# A minibinder at the strands and loops of an endolysin

The target was an endolysin, a type of enzyme that breaks down bacterial cell walls; the sequence used may be just one domain.

Target sequence: MKLNKEGYLLITKHEGLSLKAYLCPAKIPTIGYGNTYYPDGKRVTLLDKEITKEFAFDIFKEIADRFAKRVDTLVTKEINQNQFNALVSFAYNVGTGNFSSSTLLKKVNINPSDLSIKSEFLRWNKANKVVINGLTNRRNEEANIYFS

Starting 70-residue minibinder: SRYQRILNLIKEELGFSDEEAEKYFKKFRKAVREVFEEQGHDTSAAALDRFYREYPEVVIRYLRKLKALD

Modelled complex:
Amino acid sequence: MKLNKEGYLLITKHEGLSLKAYLCPAKIPTIGYGNTYYPDGKRVTLLDKEITKEFAFDIFKEIADRFAKRVDTLVTKEINQNQFNALVSFAYNVGTGNFSSSTLLKKVNINPSDLSIKSEFLRWNKANKVVINGLTNRRNEEANIYFS
Amino acid sequence: SRYQRILNLIKEELGFSDEEAEKYFKKFRKAVREVFEEQGHDTSAAALDRFYREYPEVVIRYLRKLKALD
Repeated sequence: MKLNKEGYLLITKHEGLSLKAYLCPAKIPTIGYGNTYYPDGKRVTLLDKEITKEFAFDIFKEIADRFAKRVDTLVTKEINQNQFNALVSFAYNVGTGNFSSSTLLKKVNINPSDLSIKSEFLRWNKANKVVINGLTNRRNEEANIYFS
Repeated sequence: SRYQRILNLIKEELGFSDEEAEKYFKKFRKAVREVFEEQGHDTSAAALDRFYREYPEVVIRYLRKLKALD
């Protein structure tokens, strides 16, 4: 499976856009649609030059498609496009390492229709051990899309 | 001054008092200095000021999310 237009919109909505390198709350240099590294693997630095919106989407899409490929590999059950988009959005935000070891993924691979999957999305709402409203909102939207 | 303009922007965008704006701007500068050190960049006040001089929105972006932790 691959991301569709709605999948890209879901991720870009929650990541937001910055054409200038900025510091995320975890103190990681970030640019574009939440990218901490470029497609060639180089890390973002705070002194990187401003990028265009077109380049921001190009680097986002290349990296998002890598996440989608990894999620497609990790999910062993048949799922619909909405479920796939929600899982890729989740993996993009929390990282493929956390996704691959998550109870969320385990439950999806047992029964993708398990209603408790909603609570497995919702528990991933913290930064530095503090609940973040923006993360809670994102997890709720991802869960809603998963079951829509 | 650029410093005062940034403090005014912080107050307007985040609803901070003068004291809160100063406190949070100090947190921003400390965070950037730490990252500059880790990345091998110049950590002088002039280098830090150049980082946000043209793009004060990077200050607001960080502090808005930091305020959300409160």

The target's site combined strand residues, including Tyr22, Leu23, Cys24, Lys27 and Pro29, with loops carrying Lys20, Pro25, Arg43, Thr45, Leu46, Leu47 and Ile132. The binder met it mainly through helices 2 and 4, with help from helix 3 and connecting loops. All structures and outcomes here came from prediction, not measurement, and real binding may differ.

Each variant was built on, and compared with, the current lead, the best design up to that point. Swaps always refer to binder residues.

## Helices 2 and 4 and the neighboring loops

The first variant swapped phenylalanine 36 to tryptophan, histidine 41 to valine and tyrosine 55 to lysine. The predicted effect was negative, and the binder could not be placed reliably. Binder Phe36 had rested against target Leu46 and Leu47, loop residue His41 against Leu47, and Tyr55 against Lys20 and Glu50, hydrogen bonding to the latter. Any of the swaps could have been responsible.

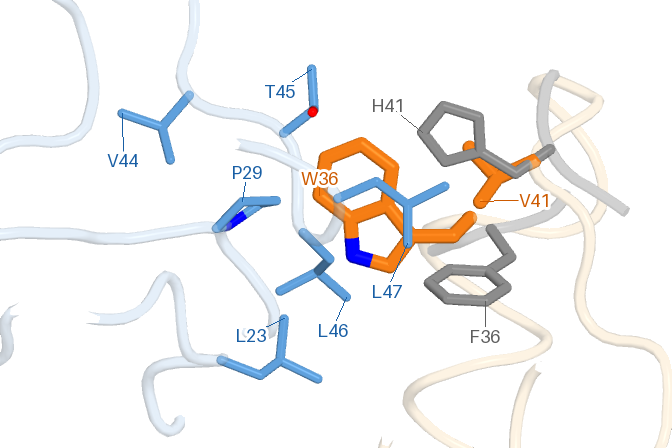
Histidine 41 to valine and phenylalanine 36 to tryptophan near target Leu46 and Leu47, overlaid on the earlier pose, with old side chains gray, new ones orange and target residues blue. The close-ups each come from a single predicted structure, whose polar contacts are dashed; only those that persist from model to model count as bonds in the text.

In helix 4, arginine 61 to lysine and leucine 69 to isoleucine together had a negative predicted effect. Binder Arg61 had lain against target Tyr22 and hydrogen bonded to the Leu17 backbone, while Leu69 touched Ile132. Lysine kept the charge but lacked arginine's flat guanidinium group, which may have mattered; no dependable pose remained to check.

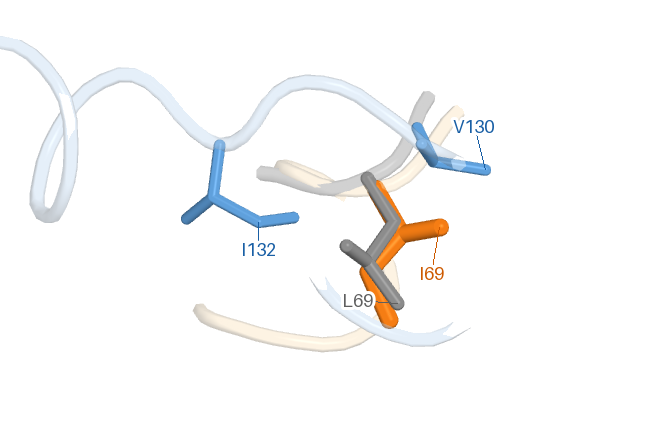
Leucine 69 to isoleucine beside target Val130 and Ile132, overlaid on the earlier pose.

Swapping valine 35 to methionine and glutamine 39 to tryptophan, both in helix 2, was strongly negative in the prediction. Binder Val35 had nestled among target Leu23, Lys27, Pro29 and Leu46. Gln39 had touched Thr45 and hydrogen bonded to the backbone of Val44 and Leu46. The placement became uncertain, perhaps because larger side chains crowded this close approach.

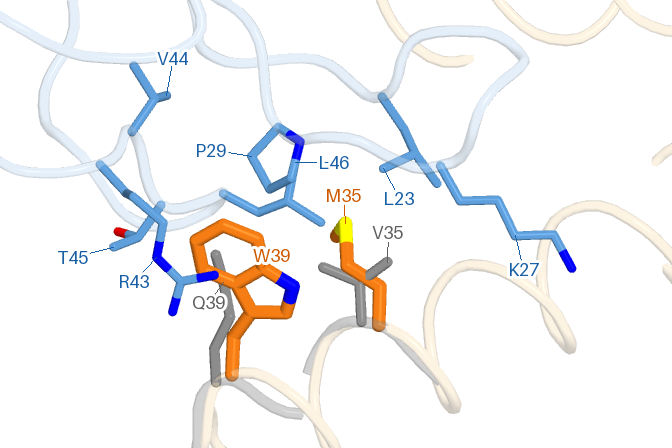
Valine 35 to methionine and glutamine 39 to tryptophan near target Leu23, Pro29, Thr45 and Leu46, overlaid on the earlier pose.

The next variant combined glutamate 12 to lysine, tyrosine 62 to phenylalanine and lysine 65 to aspartate. Its predicted effect was positive, and it became the current lead. Binder Phe62 kept target Leu23 and Cys24, nonpolar neighbors suited to a ring without a hydroxyl. Asp65 stayed against Pro25, and position 12 had no lasting contact before or after. The pose shifted, bringing binder Ala31 onto target Lys27 and Phe51 onto Leu47, and letting Arg61 hydrogen bond to Tyr22. No swap could be credited alone.

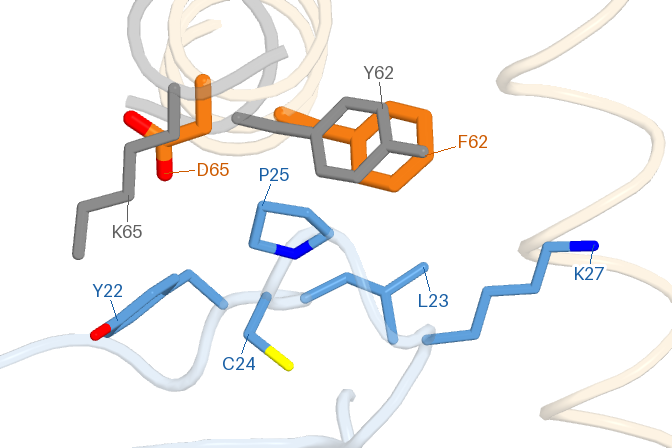
Tyrosine 62 to phenylalanine and lysine 65 to aspartate beside target Leu23, Cys24 and Pro25.

## Around the target's Leu47 and Pro25

Phenylalanine 36 to aspartate, with phenylalanine 51 to tyrosine, had a large negative predicted effect. The binder's two rings, from helices 2 and 3, had both covered target Leu46 and Leu47, and the variant found no reliable position. Putting a charge and a hydroxyl against leucines was probably costly.

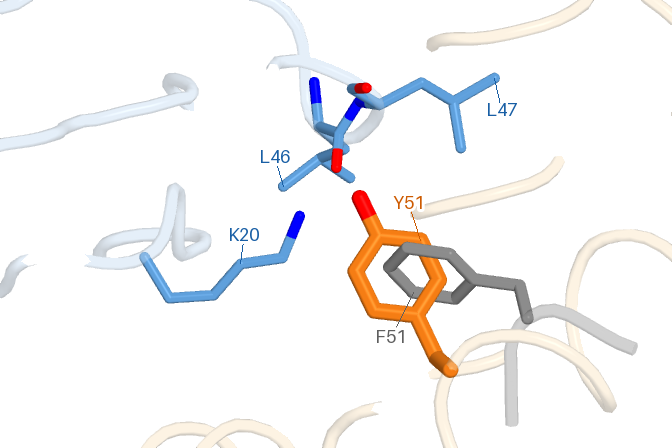
Phenylalanine 51 to tyrosine near target Lys20, Leu46 and Leu47, overlaid on the earlier pose.

For aspartate 65 to asparagine alone, the predicted effect was negative. The amide still touched target Pro25, but binder Val35 lost contact with Lys27. As the two side chains are similar in shape, the negative charge seemed useful on this lysine-bearing face, although Asp65 had shown no salt bridge.

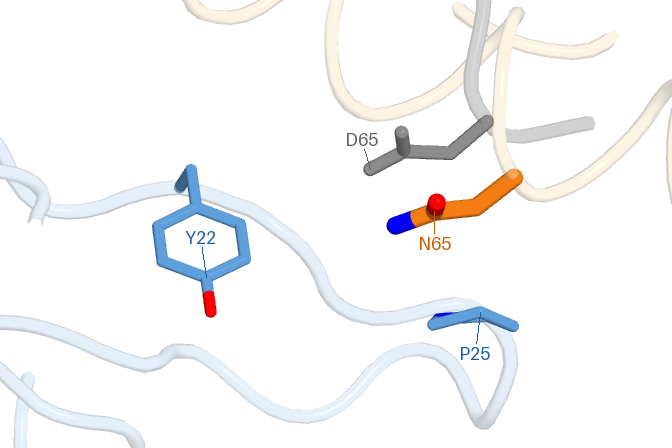
Aspartate 65 to asparagine beside target Tyr22 and Pro25.

Pairing histidine 41 to arginine with aspartate 65 to asparagine made the predicted effect strongly negative. The binder's contacts with target Leu47 and Pro25 could no longer be traced in a trustworthy pose. Since Asn65 alone had cost less, the charged arginine, a poor partner for leucine, probably added to the harm.

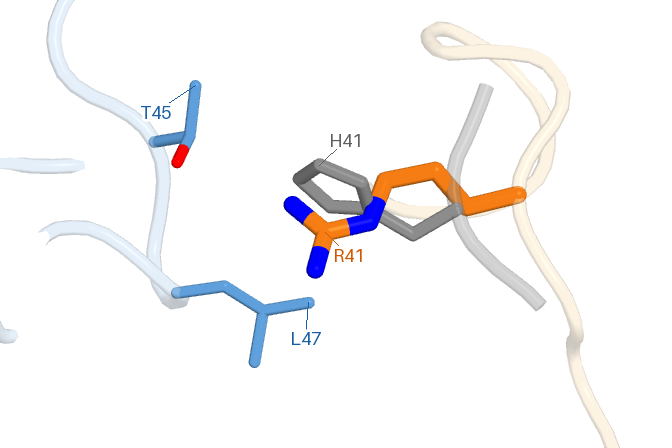
Histidine 41 to arginine near target Thr45 and Leu47, overlaid on the earlier pose.

Histidine 41 to phenylalanine gave a positive predicted effect and was carried forward. Where the binder's histidine had touched only target Leu47, phenylalanine also reached Thr45. A larger, nonpolar ring plausibly covered the leucine and the threonine's methyl group better.

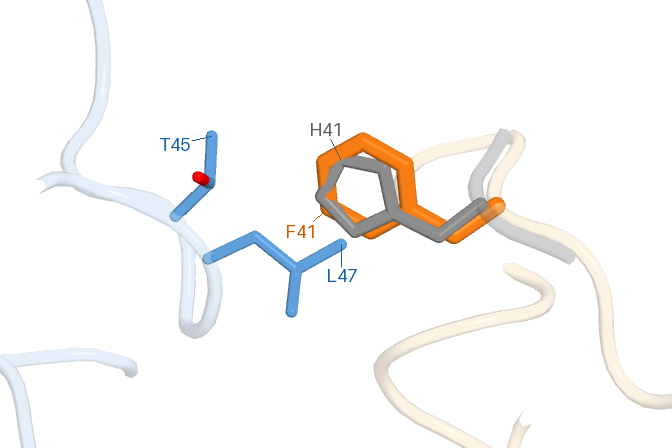
Histidine 41 to phenylalanine beside target Thr45 and Leu47.

With leucine 69 to glutamine, the predicted effect was neutral, and the current lead stayed. Binder Leu69 had touched target Pro25 and Ile132; glutamine kept only Pro25. The Ile132 contact therefore appeared to contribute little.

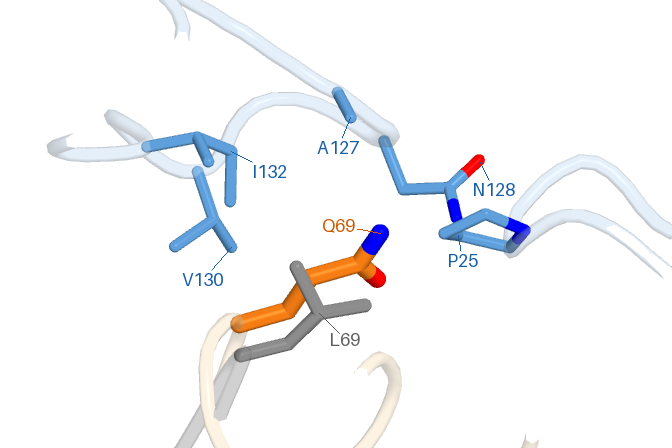
Leucine 69 to glutamine near target Pro25, Val130 and Ile132.

## The target's strands and the loop beside them

Valine 35 to asparagine and leucine 69 to phenylalanine were, together, strongly negative in the model. Binder Phe69 retained target Pro25 and Ile132. Asn35 kept Pro29 and hydrogen bonded to the Lys27 backbone, but gave up Leu23 and Leu46. The salt bridge from binder Glu34 to target Lys27 vanished, as did Gln39's backbone hydrogen bonds. With the losses concentrated in helix 2, the polar residue at 35 was the likelier cause.

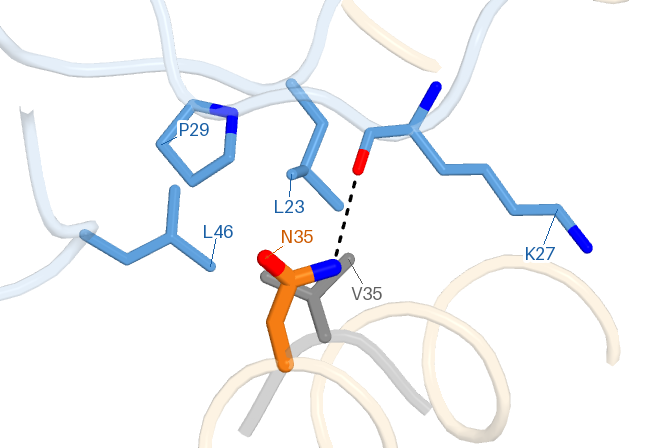
Valine 35 to asparagine among target Leu23, Lys27, Pro29 and Leu46.

Another variant swapped phenylalanine 36 to glutamate, phenylalanine 41 to isoleucine and aspartate 65 to arginine. The predicted effect was heavily negative, and the binder settled in a different pose. Its Glu36 only grazed target Phe55, and Ile41 held no consistent contact. Arg65 left Pro25 for a salt bridge with target Glu15, contact with Tyr92 and hydrogen bonds to the Tyr92 and Asn93 backbone, but sat near the like-charged Arg138. These new contacts apparently could not replace the rings on the leucines.

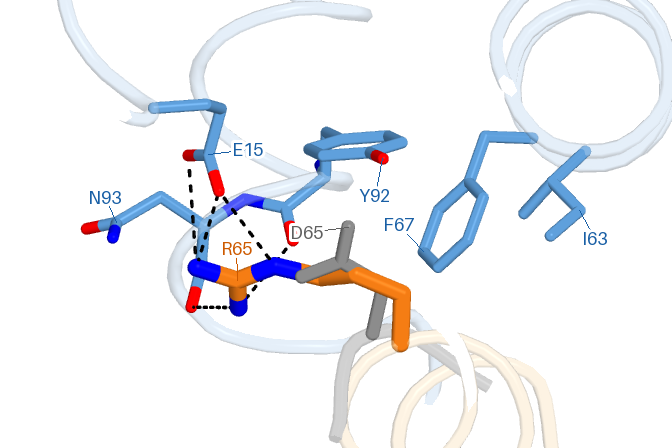
Aspartate 65 to arginine near target Glu15, Tyr92 and Asn93, with the old binder overlaid on the new pose.

Arginine 61 to tyrosine produced a negative predicted effect. The new ring still lay on target Tyr22, but binder Phe51 lost Leu47, Val58 lost Lys20 and Phe62 lost Cys24. Replacing the flexible, charged arginine may have altered how the helices were seated.

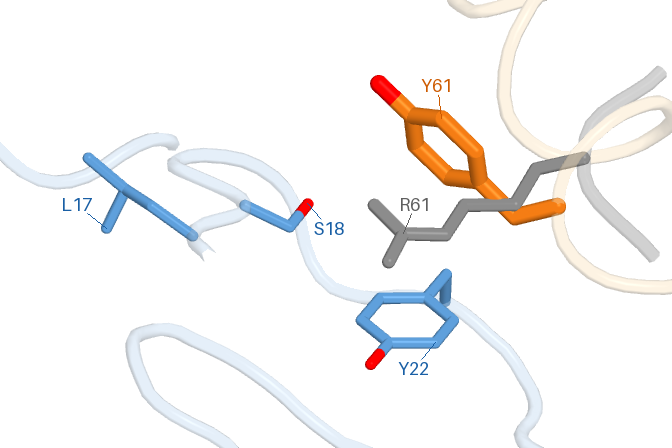
Arginine 61 to tyrosine near target Leu17, Ser18 and Tyr22.

When valine 35 to isoleucine accompanied phenylalanine 41 to alanine, the predicted effect was sharply negative, with no credible pose. Alanine removed the binder ring covering target Thr45 and Leu47, while isoleucine added bulk beside Leu23 and Pro29. Either could have hurt.

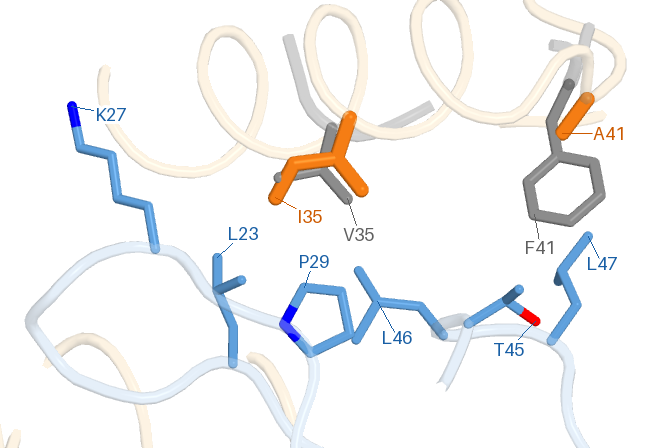
Valine 35 to isoleucine and phenylalanine 41 to alanine near target Leu23, Pro29, Thr45 and Leu47, respectively.

A strongly negative predicted effect followed glutamate 34 to methionine, phenylalanine 41 to methionine and arginine 61 to asparagine. The swaps removed the binder's charged partner for target Lys27, its ring on Thr45 and Leu47, and its long side chain on Tyr22. The pose was too uncertain to apportion the loss.

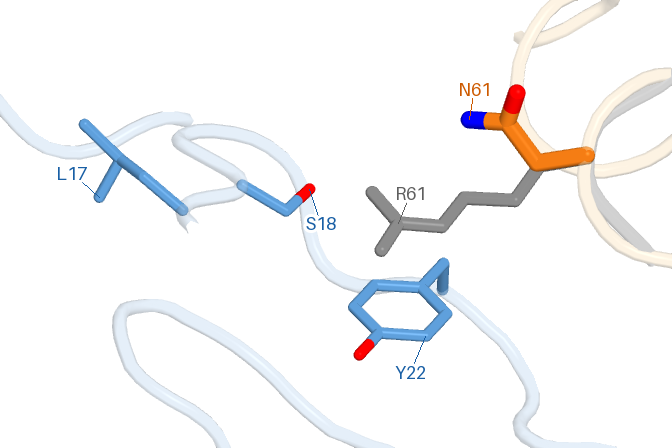
Arginine 61 to asparagine near target Leu17, Ser18 and Tyr22, overlaid on the earlier pose.

## Around the target's Arg43, Leu46 and Tyr22

Glutamine 39 to aspartate plus leucine 63 to isoleucine had a positive predicted effect, making this the current lead. Binder Asp39 traded the backbone hydrogen bonds and Thr45 contact for a salt bridge with target Arg43. Binder Glu57 also paired with target Lys20 and Phe62 reached Pro25, while Val35 lost Leu23 and Leu46, and Tyr55 left Lys20. Position 63 had no regular target contact either way, so charge pairing was the likelier explanation, though it was not isolated.

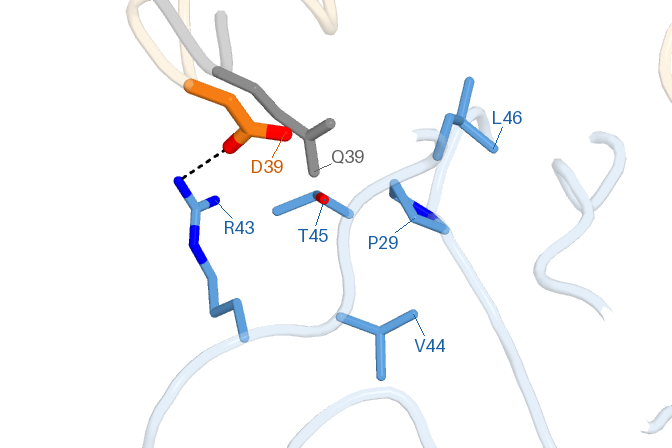
Glutamine 39 to aspartate near target Arg43, Val44, Thr45 and Leu46.

Valine 32 to leucine and aspartate 70 to glutamine were also carried forward, their joint predicted effect being positive. Binder position 32 only brushed target Leu46 before and after, and position 70, at the chain's end, made no stable contact. The contacts did not explain the gain.

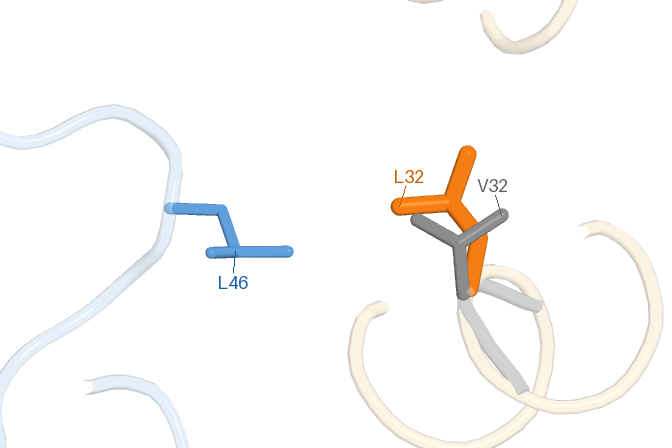
Valine 32 to leucine near target Leu46.

The predicted effect of arginine 61 to leucine was negative. Leucine still touched target Tyr22, and binder Val35, Tyr55 and Val58 gained contacts with target Leu46, Lys20 and Tyr22, respectively. As with tyrosine here, touching Tyr22 was not enough, suggesting that arginine's reach or guanidinium group mattered.

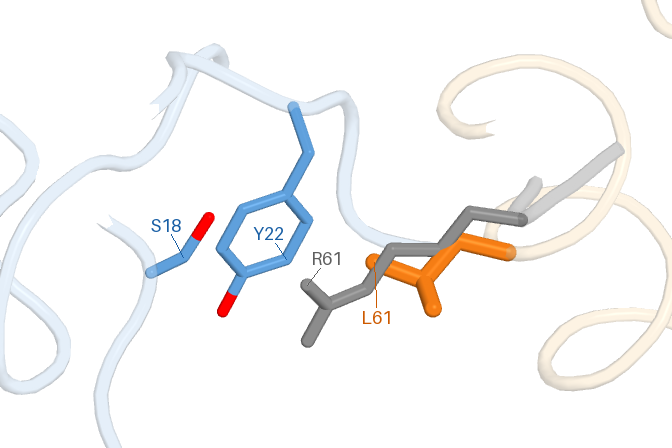
Arginine 61 to leucine beside target Ser18 and Tyr22.

Phenylalanine 36 to tyrosine came out negative in the prediction. The ring kept target Leu47 but lost Leu46; binder Phe51 also lost Leu47, and the Glu57 salt bridge to target Lys20 broke. Binder Val35, Asp39 and Tyr55 gained contacts with target Leu46, Thr45 and Lys20, respectively, without making up for this. The hydroxyl probably fitted poorly in the nonpolar cluster.

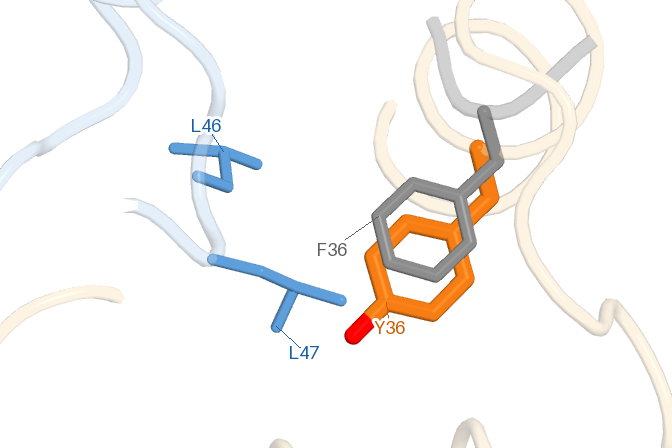
Phenylalanine 36 to tyrosine beside target Leu46 and Leu47.

Leucine 32 to glutamate with glutamate 38 to threonine had a large negative predicted effect and left the pose unresolved. Binder Glu38 had formed a salt bridge with target Arg43, which threonine could not, and Glu32 put a charge near Leu46. Their separate costs were unknown.

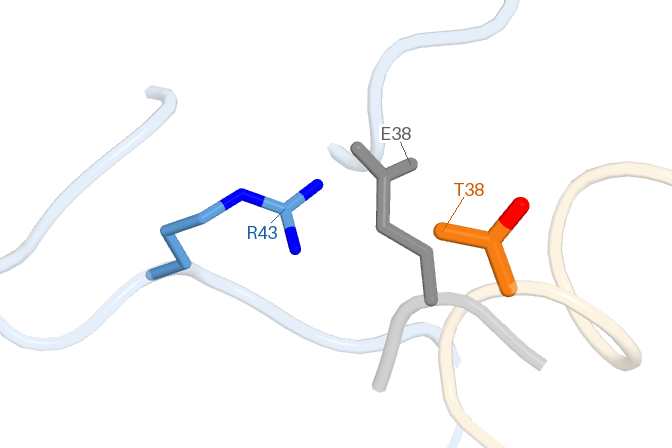
Glutamate 38 to threonine near target Arg43, overlaid on the earlier pose.

## The interface as a whole

The best design was the one that introduced Leu32 and Gln70, and it also carried Lys12, Asp39, Phe41, Phe62, Ile63 and Asp65. It was predicted to be far better than the start, with a confidently modelled interface.

Best design: SRYQRILNLIKKELGFSDEEAEKYFKKFRKALREVFEEDGFDTSAAALDRFYREYPEVVIRFIRDLKALQ

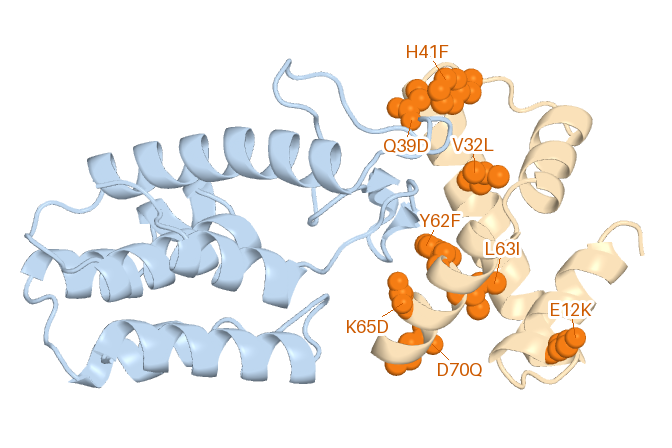
The whole final complex, with the target pale blue, the binder pale orange and side chains that differ from the start as orange spheres.

The predictions favored nonpolar rings over the target's Thr45, Leu46 and Leu47, supplied by binder Phe36, Phe41 and Phe51. Along the strands, they favored compact Val35 against target Leu23, Lys27 and Pro29, and Phe62 against Leu23, Cys24 and Pro25, although those positions were only changed in combinations.

Around these patches, the favored design met the target's basic residues with acids: binder Glu34 for Lys27, Glu38 and Asp39 for Arg43, and Glu57 for Lys20. Aspartate outperformed asparagine at binder position 65, and arginine at 61 outperformed tyrosine and leucine on target Tyr22. Position 69 tolerated glutamine.

The predictions argued against a hydroxyl at binder position 36 and, less directly, against charges facing the target's leucines, a bulkier or polar residue at 35, and removal of the acids that formed salt bridges.